Target, ethanolamine-phosphate cytidylyltransferase from the Burkholderia cepacia complex: MRLVGYLSDTFDLFHVGHLNILRYAKEHCDYLVVGVATDELIHKTSGMHPVIPFNERLEIVRSVRSVDSAIADATGDWIDAWGVLQFDCLFDRAANVVSSAEKLGAGIAIPDVEVVHLKPLPTTSSASLRDTLESINRLARDVCFDVDPASLAIRRALQ

Starting design, a 65-residue minibinder: SDAPYRPFVESVRPIEPDVDEKEAIEFFKKYLKENGLSEEAANDPDVINAAQREFLVYLAEKRKQ

Structure prediction before any mutation:
């Protein structure tokens, strides 16, 4: 029985791939909690800034019908979220949850949680969108166009 | 009057910030009664945690209707 499920992601540049993953997760639990990475976490772990600010990403995810609750993920560690939520299953979106099993082998206790591996969706991705936006920004710079706010946001996100 | 049940409400609030406190308290009272538990069990972390999970599911089911 899978009562409470947990899934965490950046949800930057939200697209149908995110939506399909959330729908799939909700079909496999009764209450879906979704973690949304904070701006600070994204910067700390990737060196980049998200295109869409945390509060807006959270509001978008919270508005998805399949999402019962959306909360901040400031640490990126599902074990911290488990300490608060005591969820029964973890939806691993292409992330390597095997690393958590390796932590167990190093003497770190891992909670009794069922891991559900999500298949990558062969549709639009945030990485593909980011690459497209970066290419557009490079073209604008090469032809000496005036820099607009969207281009500036993209440059900030890539730094 | 509802002070003994406050710990349960506060356990739900991080997950459901807009929780209806009266609804949560009534659910928890019913949960205790149906499980043969006294009011003193209301501050037992294991009882709170189990009831929280059932309350979250209850909320999700209510939203489908």

The site combines strand, helix and loop residues. Binder Ile15 and Leu56 rest against target Tyr31, to which binder Glu16 hydrogen-bonds. From the binder's fourth helix, Asn49, Arg53 and Arg63 reach the target's loops. All structures and outcomes here are model predictions, not experimental results.

## Mutant 1: Asn49Asp

Q: Would Asn49Asp be worth keeping for binding purposes?

A: No, predicted binding declines. Asn49 hydrogen-bonds to target Gln86, whereas the mutant has no reliable placement. Aspartate is similar in size, so its negative charge or lack of a hydrogen-bond donor may be responsible.

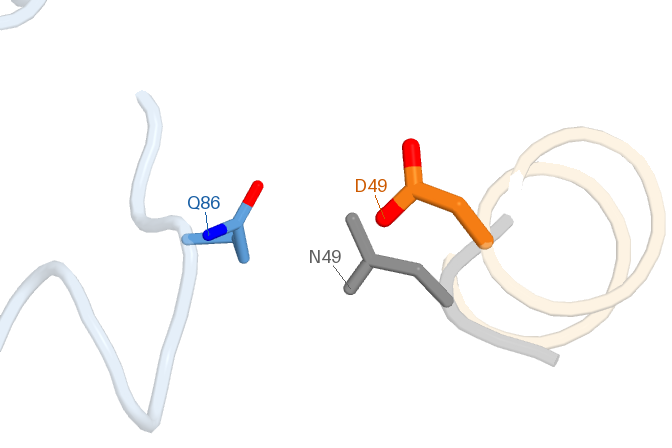
Asn49Asp overlaid on the earlier pose near target Gln86, with the old side chain gray, the new one orange and the target blue. Dashes in these pictures mark polar contacts in a single prediction; some don't hold up in repeat predictions, and the text doesn't count them.

## Mutant 2: Val57Lys

Q: Is Val57Lys affinity-enhancing, affinity-reducing or affinity-neutral?

A: Affinity-reducing, in the model. Val57, on the fourth helix, only grazes target Leu3 and Asp30. With lysine the docking becomes uncertain, perhaps because a long, charged side chain is hard to accommodate here.

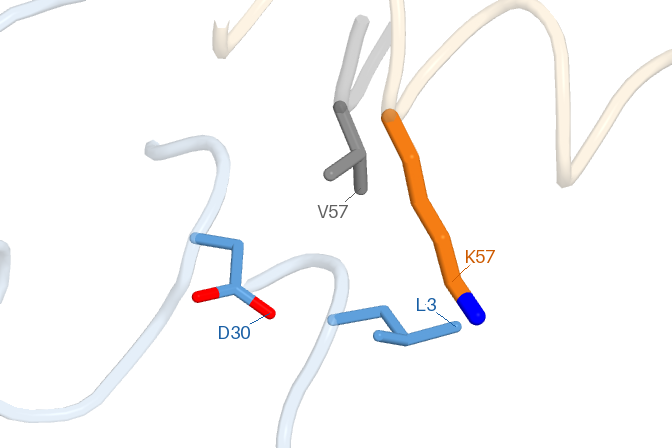
Val57Lys overlaid on the earlier pose, beside target Leu3 and Asp30.

## Mutant 3: Leu56Phe

Q: Does Leu56Phe make binding stronger or weaker?

A: Weaker, as predicted by the model. Leu56 lies against target Tyr31, but the mutant finds no convincing fit. Both side chains are hydrophobic, which suggests that the bulkier, rigid ring is the problem.

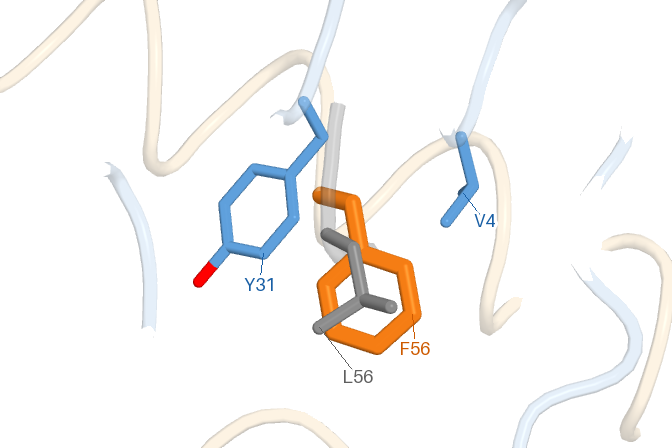
Leu56Phe with target Val4 and Tyr31.

## Mutant 4: Asn49Met + Leu56Phe + Ala60Asp

Q: Would Asn49Met + Leu56Phe + Ala60Asp be worth adopting?

A: No, computed binding falls, and the complex is poorly defined. Besides repeating the phenylalanine, this removes the amide that bonds to target Gln86 and puts an acid near target Asp30 and Asp68. Any of these could contribute.

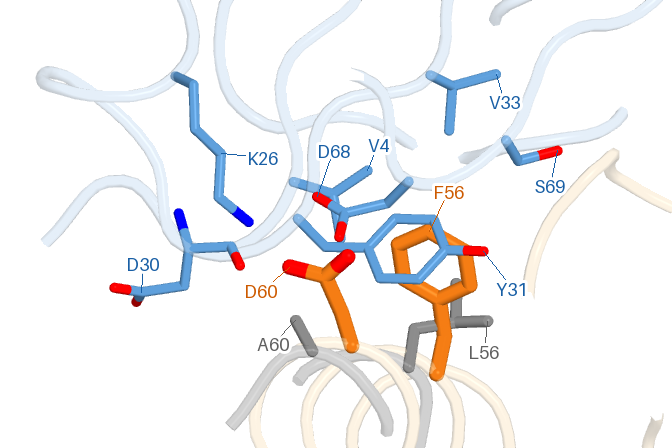
Ala60Asp and Leu56Phe overlaid on the earlier pose, near target Lys26, Asp30, Tyr31 and Asp68.

## Mutant 5: Arg53Met

Q: How would you categorise Arg53Met: enhancing, reducing or neutral?

A: It reduces predicted affinity. Arg53 forms a salt bridge with target Asp88 and a hydrogen bond to the backbone of target Gln86. Methionine can supply neither, and losing these polar links may explain why the mutant cannot be placed with confidence.

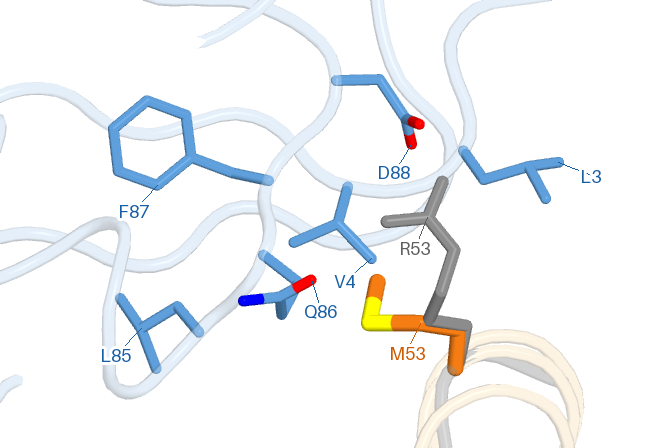
Arg53Met overlaid on the earlier pose, near target Val4, Gln86 and Asp88.

## Mutant 6: Arg63Glu

Q: Stronger or weaker with Arg63Glu?

A: Modelled binding is weaker. Arg63 hydrogen-bonds to the backbone of target Asp68, while the mutant has no clear binding position. Glutamate cannot donate that bond and may be repelled by the aspartate.

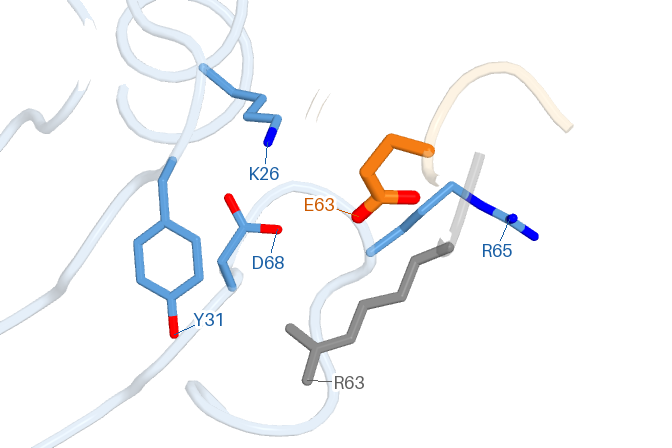
Arg63Glu overlaid on the earlier pose, near target Lys26, Arg65 and Asp68.

## Mutant 7: Val57Leu

Q: Is Val57Leu worth keeping?

A: Not especially; predicted binding barely changes. Leucine reaches target Arg2, and binder Arg53 gains a hydrogen bond to that residue's backbone. A somewhat larger hydrophobic group seems tolerated where lysine is not. The starting design remains the current lead.

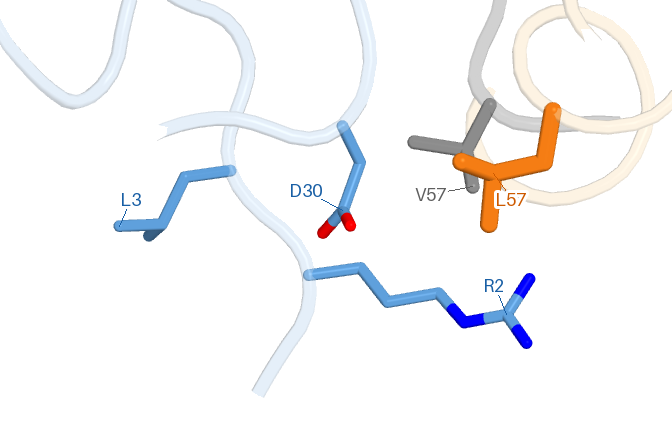
Val57Leu with target Arg2, Leu3 and Asp30.

## Mutant 8: Glu39Pro

Q: Does Glu39Pro enhance affinity, reduce it or leave it alone?

A: It greatly enhances predicted affinity and becomes the current lead. Neither residue at this third-helix position keeps contact with the target, yet binder Arg53 now packs against target Arg2 and Val4. Proline restricts the backbone and may steady the fold, though the contacts do not establish this.

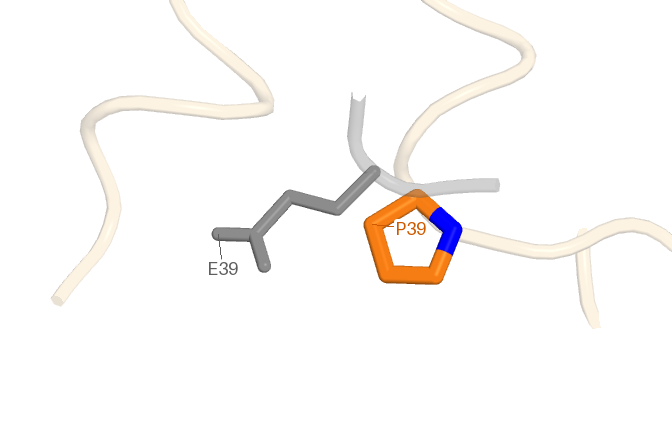
Glu39Pro, with no target residue close enough to draw.

## Mutant 9: Ile25Val

Q: Which word fits binding with Ile25Val: stronger or weaker?

A: Weaker, by prediction. This second-helix position has no lasting target contact before or after losing a methyl group, so the interface offers no explanation.

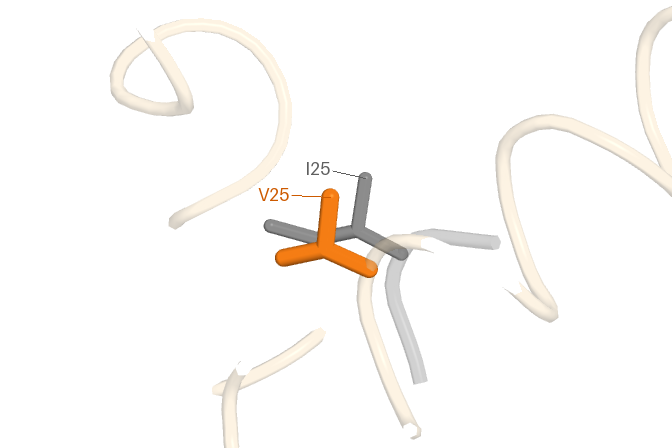
Ile25Val, with no target residue within drawing range.

## Mutant 10: Gln52Arg

Q: If Gln52Arg were adopted, would it help?

A: Yes, computed binding improves, and the edit joins the current lead. Gln52, on the fourth helix, has no steady partner, but the longer arginine hydrogen-bonds to the backbone of target Leu85.

Packing also shifts: binder Ile15, Arg53 and Val57 gain contact with target Val33, Asp88 and Asp30, respectively. Binder Pro17 leaves target Ile71, and Arg53 gives up target Val4 and Gln86, so the new bond may be only part of the reason.

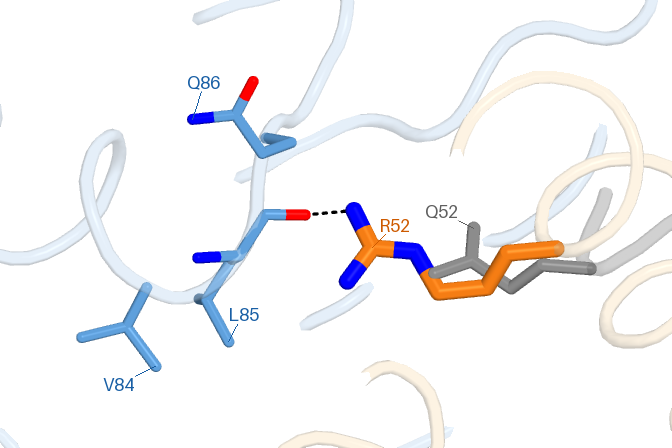
Gln52Arg with target Val84, Leu85 and Gln86.

## Mutant 11: Pro14Lys + Glu54Asp + Leu56Met

Q: Is Pro14Lys + Glu54Asp + Leu56Met enhancing, reducing or neutral?

A: Strongly affinity-reducing, the model says. Lys14, in the first helix, still meets target Val84, and Met56 still meets target Tyr31. The shorter Asp54, however, loses glutamate's salt bridge to target Arg2. That is a plausible cause, but no edit is isolated, and binder Ile15 and Ala60 also lose their respective packing against target Val33 and Tyr31.

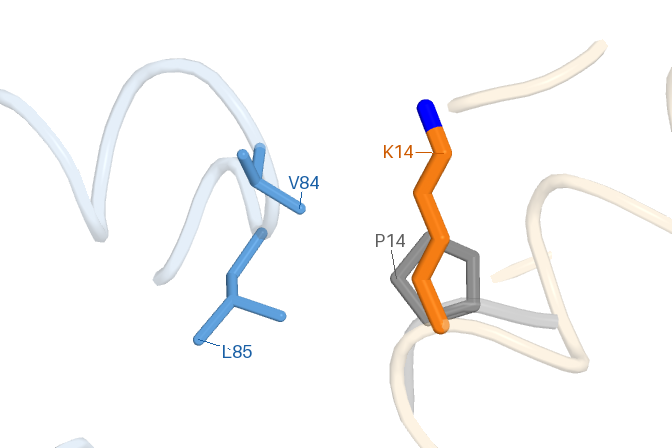
Pro14Lys with target Val84 and Leu85.

## Mutant 12: Arg52Ile

Q: Does Arg52Ile strengthen or weaken binding?

A: Predicted binding is far weaker. Isoleucine's side chain cannot replace arginine's bond to the backbone of target Leu85, and no dependable pose emerges. Since the earlier glutamine manages without that bond, a branched, nonpolar group may itself be unwelcome.

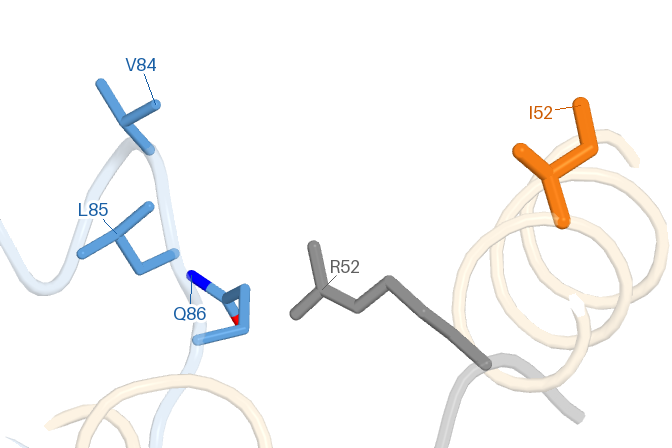
Arg52Ile overlaid on the earlier pose, beside target Val84, Leu85 and Gln86.

## Mutant 13: Ile25Val

Q: With Arg52 now in the binder, is Ile25Val worth adopting?

A: Not especially; modelled binding is about the same, and the current lead stands. Again neither side chain engages the target. The difference from the earlier attempt suggests that an edit's effect can depend on the surrounding sequence.

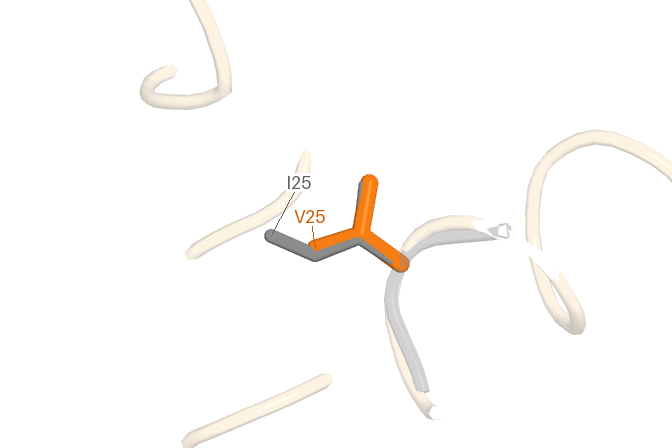
Ile25Val, with no target residue near enough to show.

## Mutant 14: Tyr5Phe + Pro7Arg + Ile25Val

Q: Which category fits Tyr5Phe + Pro7Arg + Ile25Val: enhancing, reducing or neutral?

A: Affinity-enhancing in the prediction, and all three edits enter the current lead. None of these positions holds a target contact before or after, leaving the gain unexplained. Ile25Val alone is about neutral here, which hints at a role for the first-helix edits without separating them.

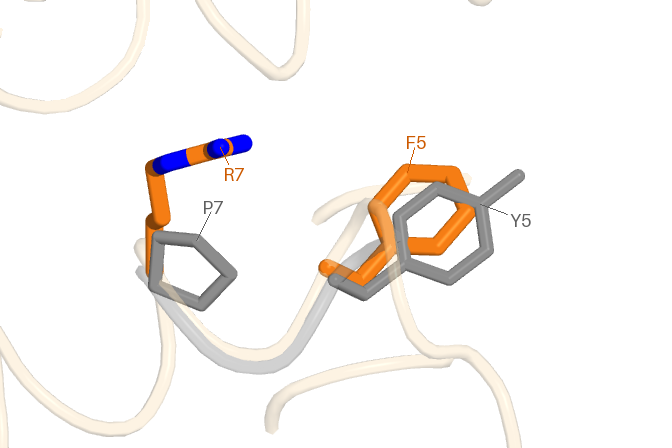
Tyr5Phe and Pro7Arg, with no target residue close enough to draw.

## Mutant 15: Arg52Lys + Val57Leu + Ala60Gly

Q: Stronger or weaker with Arg52Lys + Val57Leu + Ala60Gly?

A: Computed binding is much weaker. Arg52 by now bonds to the backbones of target Leu85 and Gln86; lysine bonds to that of Val84 instead. Leu57 keeps target Arg2 but trades Asp30 for Leu3 and Val4. Gly60 lacks the methyl group that rests on target Tyr31 and Asp68.

The binder shifts, gaining a salt bridge from its Lys64 to target Asp30 while its Pro14, Ile15 and Arg53 lose some packing. Conservative-looking edits can evidently add up, though their shares are unknown.

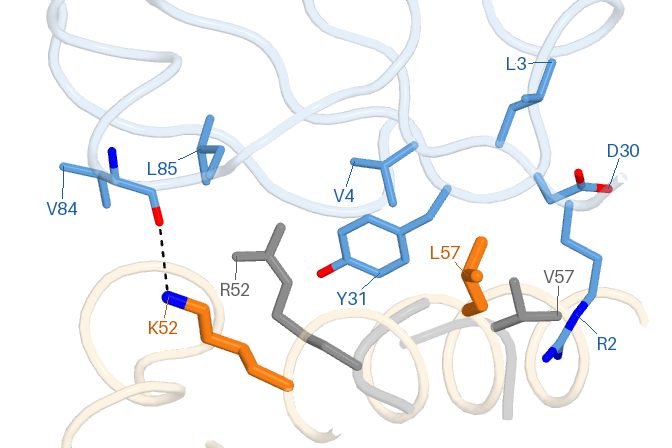
Val57Leu and Arg52Lys with target Arg2, Leu3, Val4, Asp30, Val84 and Leu85.

## Mutant 16: Arg53Asn

Q: Would Arg53Asn be worth keeping?

A: Yes, predicted binding improves, and the edit is carried forward. The salt bridge to target Asp88 becomes a hydrogen bond, and asparagine also bonds to the backbone of target Arg2 while nestling against Arg2 and Val4. Binder Arg63 regains its bond to the backbone of target Asp68. Set beside methionine's result in the starting design, this suggests that hydrogen bonding matters more here than charge.

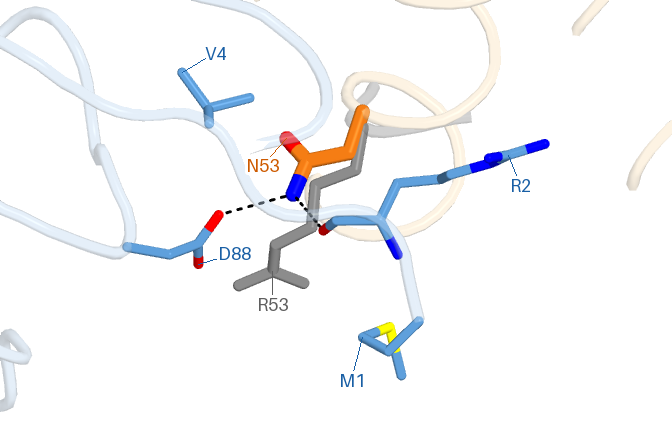
Arg53Asn with target Arg2, Val4 and Asp88.

## What the target wants

The best design carries Tyr5Phe + Pro7Arg + Ile25Val + Glu39Pro + Gln52Arg + Arg53Asn. It is predicted to bind far better than the start, with a confidently modelled interface.

Final sequence: SDAPFRRFVESVRPIEPDVDEKEAVEFFKKYLKENGLSPEAANDPDVINAARNEFLVYLAEKRKQ

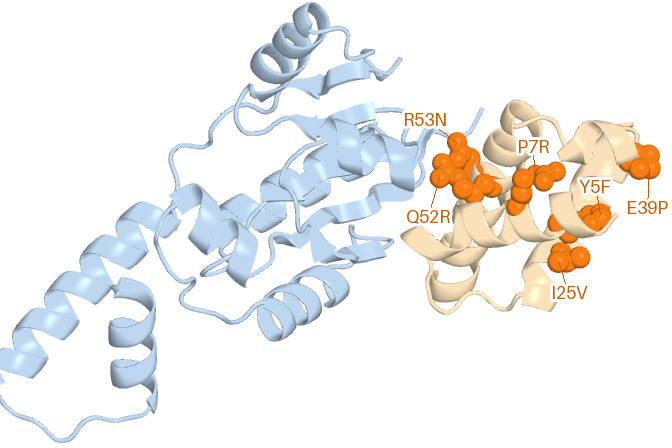
The final complex, with the target pale blue, the binder pale orange and side chains that differ from the start as orange spheres.

The predictions favor compact nonpolar side chains around target Tyr31, supplied by binder Ile15, Leu56 and Ala60, with Glu16 adding a hydrogen bond. Binder Pro14 covers target Val84, and valine or leucine suits binder position 57.

Along the fourth helix, they favor polar groups that reach their partners: Arg52 for the backbone of target Leu85 and Gln86, Asn53 for target Arg2 and Asp88, Glu54 for the charge of target Arg2, and Arg63 for the backbone of target Asp68. They also favor binder Pro39, away from the interface.

In the binder, they argue against aspartate at 49, isoleucine at 52, methionine at 53, phenylalanine at 56, lysine at 57 and glutamate at 63. Shortening Glu54 or Ala60 also looks risky, although that evidence comes only from combined edits.